Designing a Minibinder for a Nocardia UPF0102 Protein

A phenylalanine on a helix, with a cluster of arginines nearby, marks the binding site on our target, the UPF0102 protein NDR86_10420 from Nocardia. All structures and outcomes here are computed, and real binding may differ.

Target sequence: MADKLALGAFGERLAARHLRAAGMRIVDRNWRCRYGELDLIARDAAVTAFVEVKTRTGLSFGRPAEAVTRAKQQRIRRLALLWLAEHPGPRRRIRFDVVSVLVLPDRPAVVEHLEAVF

Starting binder, 91 residues: MKGLAKIILRYFEREVKEVEEKLKDDEEDLDEIDLKDLIRDMRFYVAYFEAVLSSKPGSDLSEEERERARNLVAKAKMLIEELEARLKRKQ

Modelled complex:
């Protein structure tokens, strides 16, 4: 239990680091309301990205992270609207991304950023 | 995952060094969003390793690695205080 929570939180840190290296700013993390949670919210001059982070371990031999289900996509879209209502500001396009983090024992983690996945 | 603490320790050490370098320059242009972000990352590592260090010696880290983690936690706590002081000056 504790190791799974730590792994997820670590993966989110690596995802945030990746987004910052790509020129984005992390404007919120682990935002919660009664309907669910958003993992990372990042922005640049043009875009606000709602980023789902998928962290896993072990070898997946070229296999990508599991796709976000249609039900989860709809939930994330609803949560994004709620977040935007609570955080007014300059208009930006919204985007829904996935960051996959594969944590490996003896080499750097593999971070894959999939932009505009849904 | 076996070895997770070792992996995270490597990243913690890198993060501490990078933040130390950023803070050596009093004129480093870190805004409120950047400062909050660094504080959250440092707090994650500190909390994680405090839990690891309070557990059974030798489980996930060698004694050498545990000593390194203790030193990094002490450094990170000092860095958090400095980051928080800078954040307060910007508010």
């Amino acid at each position: 239990m504790a190791d799974k929570l730590a792994l997820g939180a670590f993966g989110e840190r690596l995802a945030a680091r990746h987004l910052r290296a790509a020129g984005m700013r992390i404007v919120d993390r682990n935002w919660r309301c009664r309907y669910g949670e958003l993992d990372l919210i990042a922005r640049d001059a043009a875009v606000t990205a709602f980023v789902e982070v998928k962290t896993r371990t072990g070898l997946s031999f070229g296999r990508p992270a599991e796709a976000v289900t249609r039900a989860k996509q709809q939930r994330i879209r609803r949560l994004a609207l709620l977040w935007l209502a609570e955080h007014p500001g300059p208009r930006r396009r919204i985007r829904f991304d996935v960051v996959s983090v594969l944590v490996l024992p003896d080499r750097p983690a593999v971070v894959e950023h999939l932009e505009a996945v849904f | 995952m076996k070895g997770l603490a070792k992996i995270i320790l490597r990243y913690f050490e890198r993060e501490v060094k990078e933040v130390e370098e950023k803070l050596k320059d009093d004129e480093e242009d870190l805004d409120e969003i950047d400062l909050k972000d660094l504080i959250r990352d440092m707090r994650f590592y500190v909390a994680y390793f405090e839990a690891v260090l309070s557990s059974k010696p030798g489980s996930d880290l060698s004694e050498e690695e545990r000593e390194r983690a203790r030193n990094l936690v002490a450094k990170a706590k000092m860095l958090i205080e400095e980051l928080e002081a800078r954040l307060k000056r910007k508010q």

The binder meets the site mainly through helix 1 (including positions 4 to 18) and helix 2 (including 33 to 48). Every substitution is in the binder. Each variant is built on and compared with the working design, the best so far, which changes only when a variant improves on it.

1. In helix 2, D37 forms salt bridges with target R20 and R29, and F44 rests against target A9, F10 and R13. Does D37E/F44M reduce affinity? Result: Yes, the predicted loss is large. No reliable pose emerges, so we can only suspect the longer acid, the missing ring, or both.

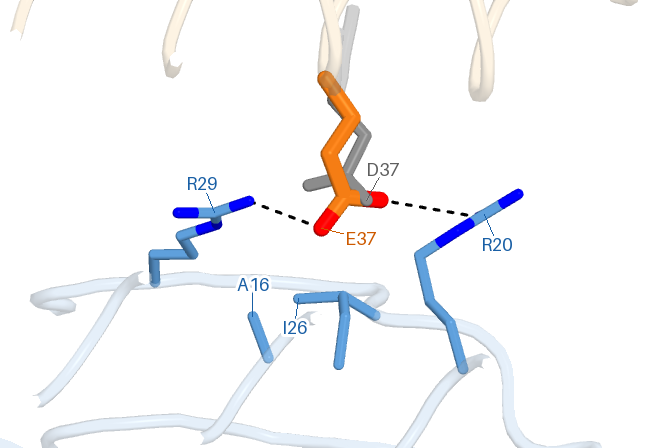
D37E beside target R20, I26 and R29, with the old side chain gray, the new one orange and target residues blue. These views use one predicted model apiece and draw its polar contacts as dashes; the discussion ignores those that don't recur across predictions.

2. In helix 1, I7 touches target F10, V103 and P105, while Y11 touches target F10 and L14 and hydrogen-bonds to the A109 backbone. What would you expect from I7E/Y11F? Result: Expect much weaker binding. The model cannot place this binder with confidence. A charge among nonpolar neighbours may be costly, though a hydroxyl disappears too.

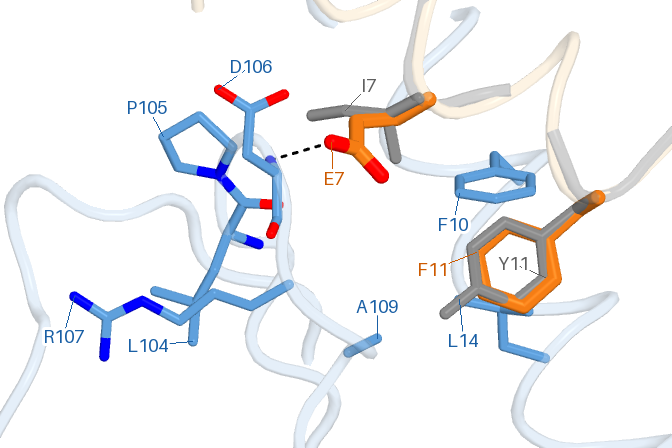
I7E/Y11F among target F10, L14, P105 and A109.

3. D34 pairs with target R25, and F44 lies on target A9, F10 and R13. Is D34Q/F44W a stronger or weaker candidate? Result: Far stronger, the model suggests, and it becomes the working design. W44 keeps the same partners, Q34 only grazes R25, and binder I33 shifts from target R25 to V27. The broader ring may cover its patch better, but neither substitution is tested alone.

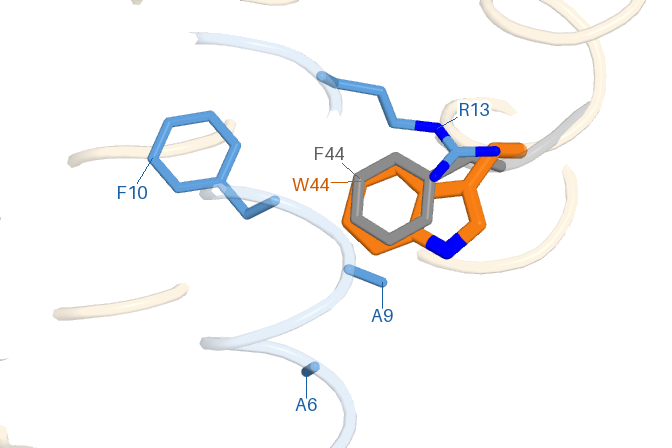
F44W against target A6, A9, F10 and R13.

4. Y11 reaches target F10, L14 and A109, and E15 pairs with target R17. Does Y11H/E15F tend to improve or spoil binding? Result: Neither, by prediction. H11 still touches F10 and L14 but loses the hydrogen bond, and F15 merely brushes target R20. Both lost polar contacts seem dispensable here, unless the effects offset each other.

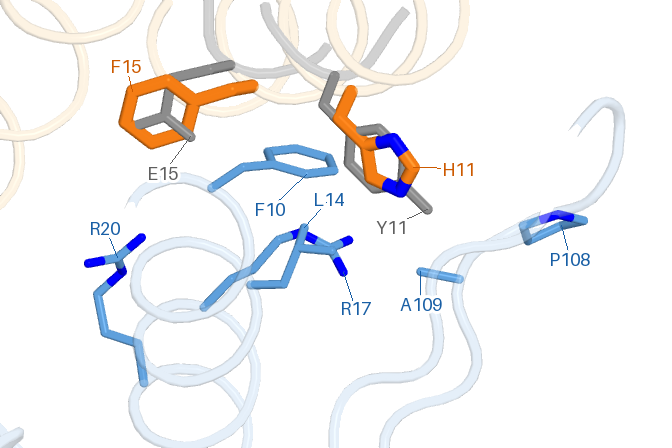
Y11H/E15F near target F10, L14, R17 and R20.

5. E18 pairs with target R17, and D41 with target R13, R20 and R29. Does E18R/D41A make a weaker binder? Result: Yes, a far weaker one in the model. R18 puts positive charge beside R17, A41 hardly reaches R13, and the binder's N-terminal region loses contacts. Both substitutions plausibly remove charge that this basic surface needs.

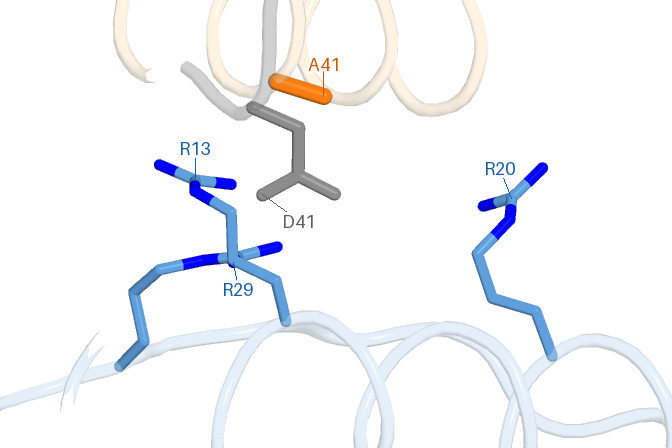
D41A facing target R13, R20 and R29.

6. I8 leans on target F10, and E18 forms its salt bridge with target R17. Does I8S/E18Q lower affinity? Result: Yes, predicted affinity falls sharply. S8 still meets F10 and Q18 hydrogen-bonds to R17, but binder I7 and Y11 lose contacts with the target's 103 to 109 stretch. A small polar group and a neutral amide probably substitute poorly for a hydrophobe and an acid.

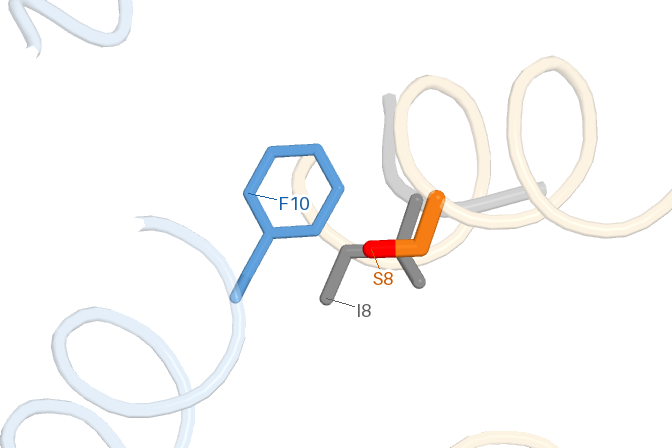
I8S beside target F10.

7. I7 sits against target F10, V103 and P105, and Y11 against target F10, L14 and A109. What should we expect from I7Q/Y11H? Result: Expect roughly unchanged binding. Q7 hydrogen-bonds to the target backbone at L104 and R107, while H11 again loses the A109 bond. The amide's new bonds may compensate for what is given up.

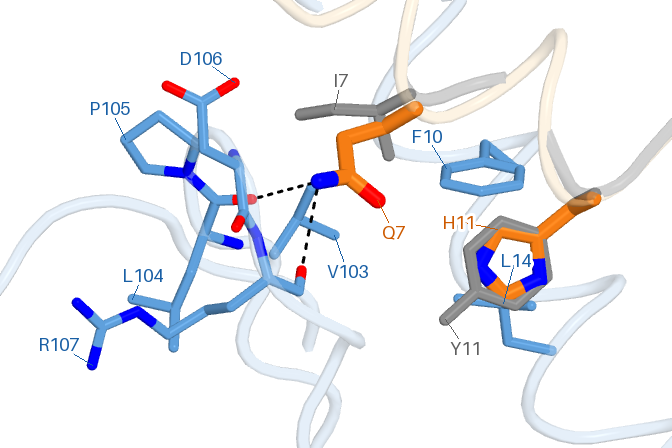
I7Q/Y11H with target F10, L14, L104 and R107.

8. R14 lies against the like-charged target R17, while D37 touches target I26 and pairs with R20 and R29. Would R14E/D37S be a stronger or weaker candidate? Result: Neither; it is modelled as equivalent. S37 hydrogen-bonds to R20 and R29, E14 scarcely touches R17, and binder E15 loses its salt bridge. Relieving repulsion at 14 may offset the charge lost at 37.

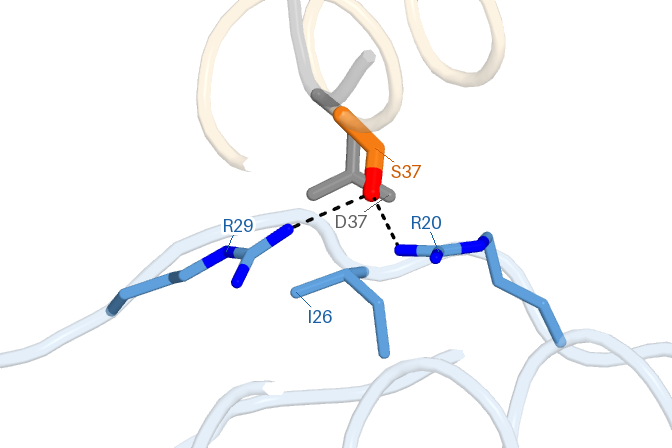
D37S near target R20, I26 and R29.

9. Q34 grazes target R25, and D37 engages target R20, I26 and R29. Does Q34G/D37V improve or spoil binding? Result: It is predicted to spoil it badly. G34 makes no lasting contact, and V37 touches only R20. Valine cannot pair with arginine, and both newcomers tend to destabilize helices, so either may contribute.

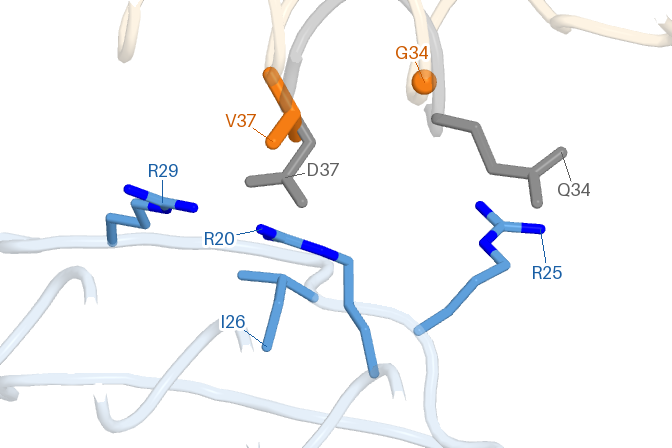
Q34G/D37V opposite target R20, R25, I26 and R29.

10. The N-terminal M1 covers target T57, V103, L104 and P105, with a backbone hydrogen bond to D3; R14 adjoins target R17. Does M1S/R14I weaken the binder? Result: No, computed binding is about the same. S1 retains only the D3 bond, and I14 hardly meets R17. The methionine's packing may be expendable, or reduced repulsion may mask its loss.

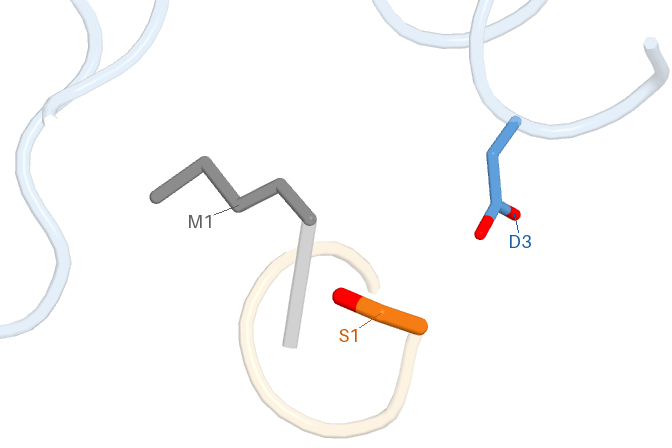
M1S near target D3, with the old binder laid onto the new pose.

11. I8 and Y11 both touch target F10, and Y11 also reaches target L14 and A109. Does I8V/Y11V reduce affinity? Result: No, predicted affinity stays about level. Both valines touch F10, and V11 keeps L14; binder Y45 now also packs against F10. Smaller hydrophobes apparently suffice on this patch.

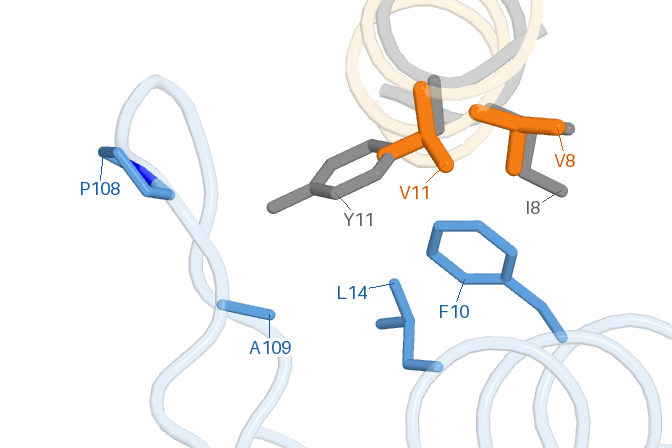
I8V/Y11V beside target F10, L14 and A109.

12. M1 touches target D3, T57 and V103 to P105, and D37 pairs with target R20 and R29. What would you expect of M1I/D37M? Result: Expect weaker binding. I1 keeps only T57 and V103. M37 lies along target I26, D28 and R29 without salt bridges, and binder D41 loses its own to R20. Disturbed charge pairing is a plausible cause.

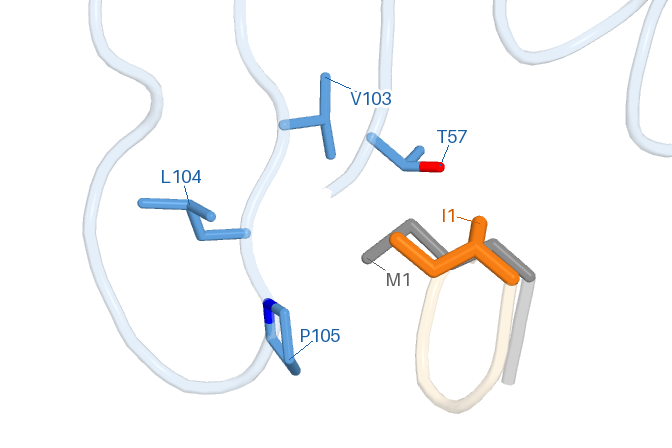
M1I near target T57, V103, L104 and P105.

13. D37 pairs with target R20 and R29, and W44 covers target A9, F10 and R13. Is D37E/W44Y the stronger or the weaker candidate? Result: Much weaker, according to the model. Yet E37 keeps its salt bridges, and Y44 keeps its partners while adding a hydrogen bond to the target A6 backbone. Binder I33 leaves target V27, but the contacts hardly explain so large a drop. Acid length or ring size may matter.

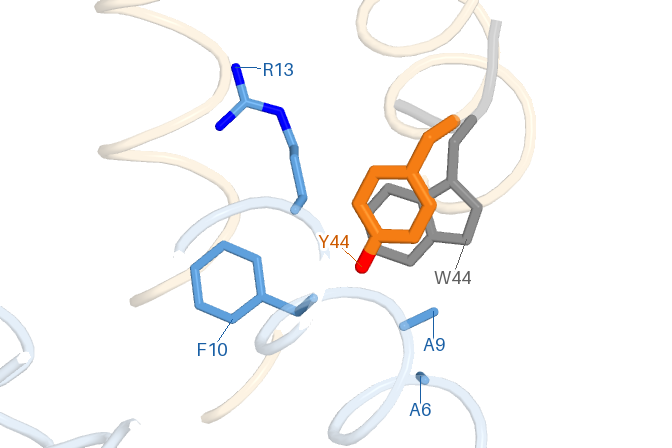
W44Y against target A6, A9, F10 and R13.

14. E18 pairs with target R17, and Y45, in helix 2, skims target F10. Does E18D/Y45L help or harm binding? Result: The prediction is that it harms it. D18 keeps the salt bridge, L45 has no persistent contact, and binder Y11 loses its bond to target A109. The shorter acid might pull helix 1 out of position, or the lost ring might matter.

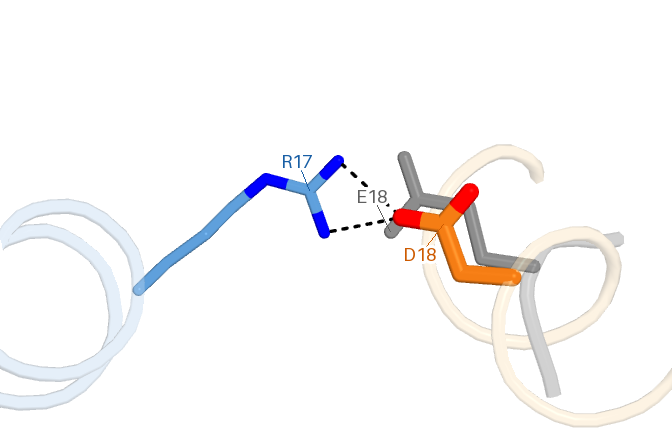
E18D facing target R17.

15. M1 contacts target D3, T57 and V103 to P105, and E15 pairs with target R17. Does M1N/E15P make the binder weaker? Result: Yes, weaker in the model. N1 contacts only D3, and P15 barely reaches R17. Since serine at 1 and phenylalanine at 15 are tolerated in earlier variants, suspicion falls on proline disrupting helix 1.

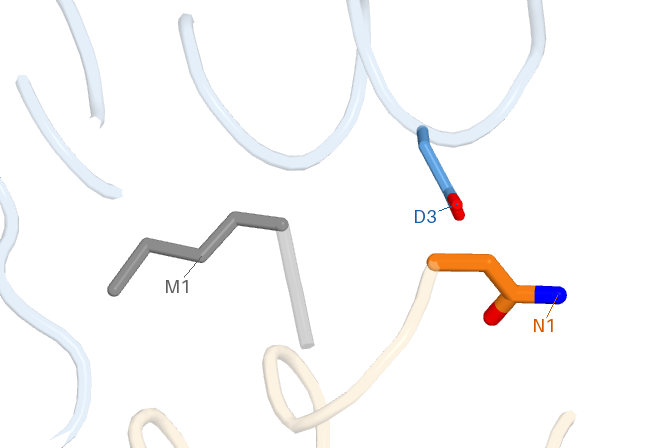
M1N near target D3, with the old binder laid onto the new pose.

16. I7 touches target F10, V103 and P105, and E15 pairs with target R17. Does I7Q/E15F reduce affinity? Result: No, it raises predicted affinity, and this becomes the working design. Q7 hydrogen-bonds to the target backbone at L104 and R107 and lies against L104 and P105, while F15 just brushes target R20. Each substitution was neutral alongside Y11H, so they may combine well, or histidine may have hidden a gain.

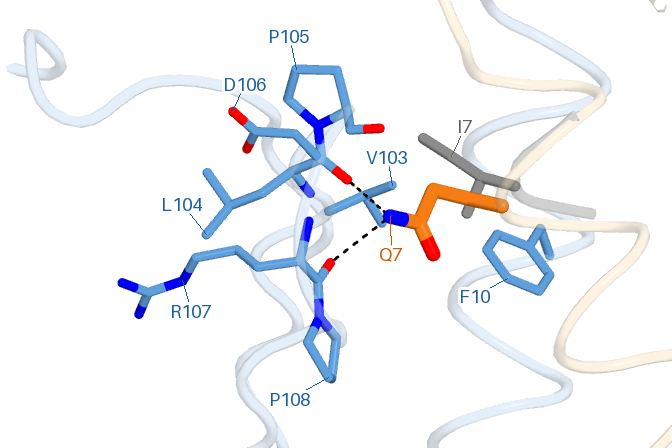
I7Q beside target L104, P105, D106 and R107.

17. D37 pairs with target R20 and R29, while R40, also in helix 2, rests on target R29 and hydrogen-bonds to N30. What would you expect from D37S/R40K? Result: Expect binding to weaken. S37 replaces salt bridges with hydrogen bonds, and K40 stays on R29 but loses N30. Unlike in variant 8, no new acid offsets the lost charge, which may explain the difference.

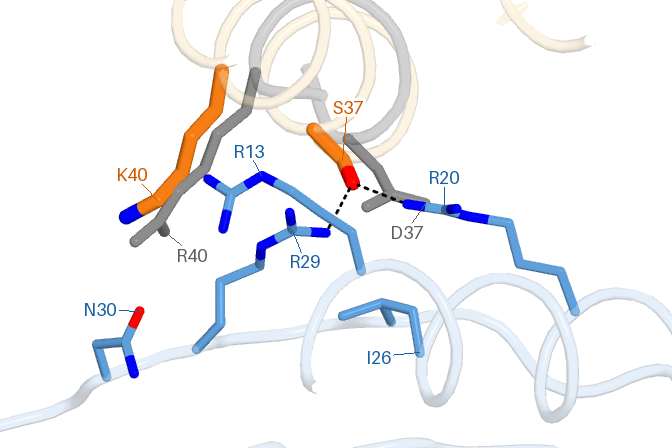
D37S/R40K among target R13, R20, R29 and N30.

18. Y11 contacts target F10, L14 and A109, and D37 contacts target R20, I26 and R29. Would Y11H/D37S be stronger or weaker? Result: Far weaker, the model indicates. H11 loses the A109 bond, S37 offers only hydrogen bonds, and binder Q7 slips off target P105. Both substitutions have appeared in neutral variants, so loosening both helices together may be what costs so much.

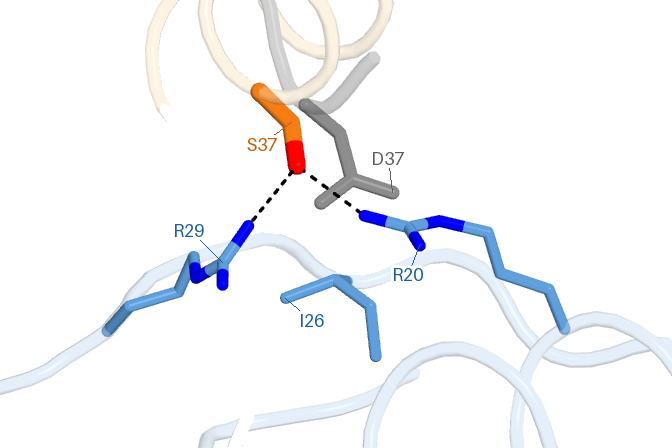
D37S beside target R20, I26 and R29.

19. K2, near the N-terminus, skims target P105, and Y11 touches target F10, L14 and A109. Does K2M/Y11E improve or spoil binding? Result: It spoils predicted binding. M2 remains peripheral. E11 gains a salt bridge with target R17 but loses the A109 bond, and binder Q7 loses its packing against target P105. A charge beside F10 and L14 probably costs more than the new pairing returns.

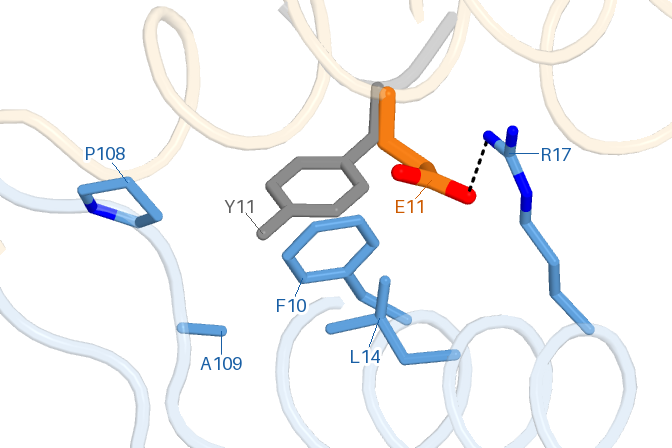
Y11E near target F10, L14, R17 and A109.

The best design overall is variant 16, which carries I7Q/E15F/D34Q/F44W. It is predicted to bind far better than the starting binder, with a confidently modelled interface.

Final sequence: MKGLAKQILRYFERFVKEVEEKLKDDEEDLDEIQLKDLIRDMRWYVAYFEAVLSSKPGSDLSEEERERARNLVAKAKMLIEELEARLKRKQ

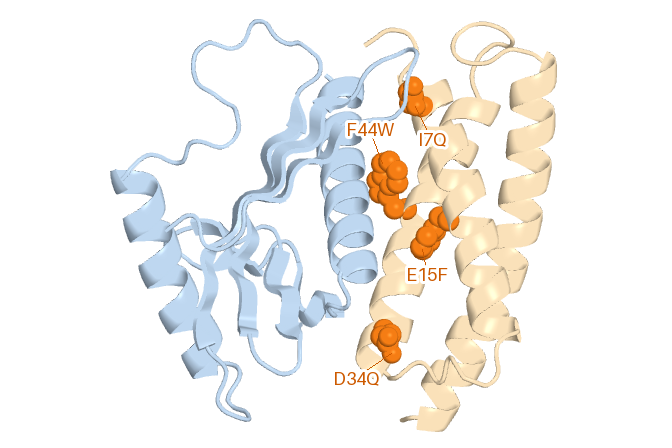
The final complex, with the target pale blue, the binder pale orange and the side chains that differ from the start as orange spheres.

What does this target want from a binder? The predictions favor nonpolar cover around target F10, supplied by binder positions 8, 11 and 44. Tryptophan is the favored ring at 44. Isoleucine and tyrosine serve at 8 and 11, where a pair of valines is tolerated. At 7, glutamine suits the backbone of the target's loop. These preferences all come from paired substitutions, so individual credit remains uncertain.

Against the target's arginines, the predictions favor well-placed acids: binder D37 and D41 for the R13, R20 and R29 cluster, and E18 for R17. The acids at 15 and 34 appear dispensable, and position 14 seems permissive. The predictions argue against removing the central acids or altering their length, placing hydrophobes at 37, crowding the nonpolar patch with charges at 7 or 11, and putting proline in helix 1.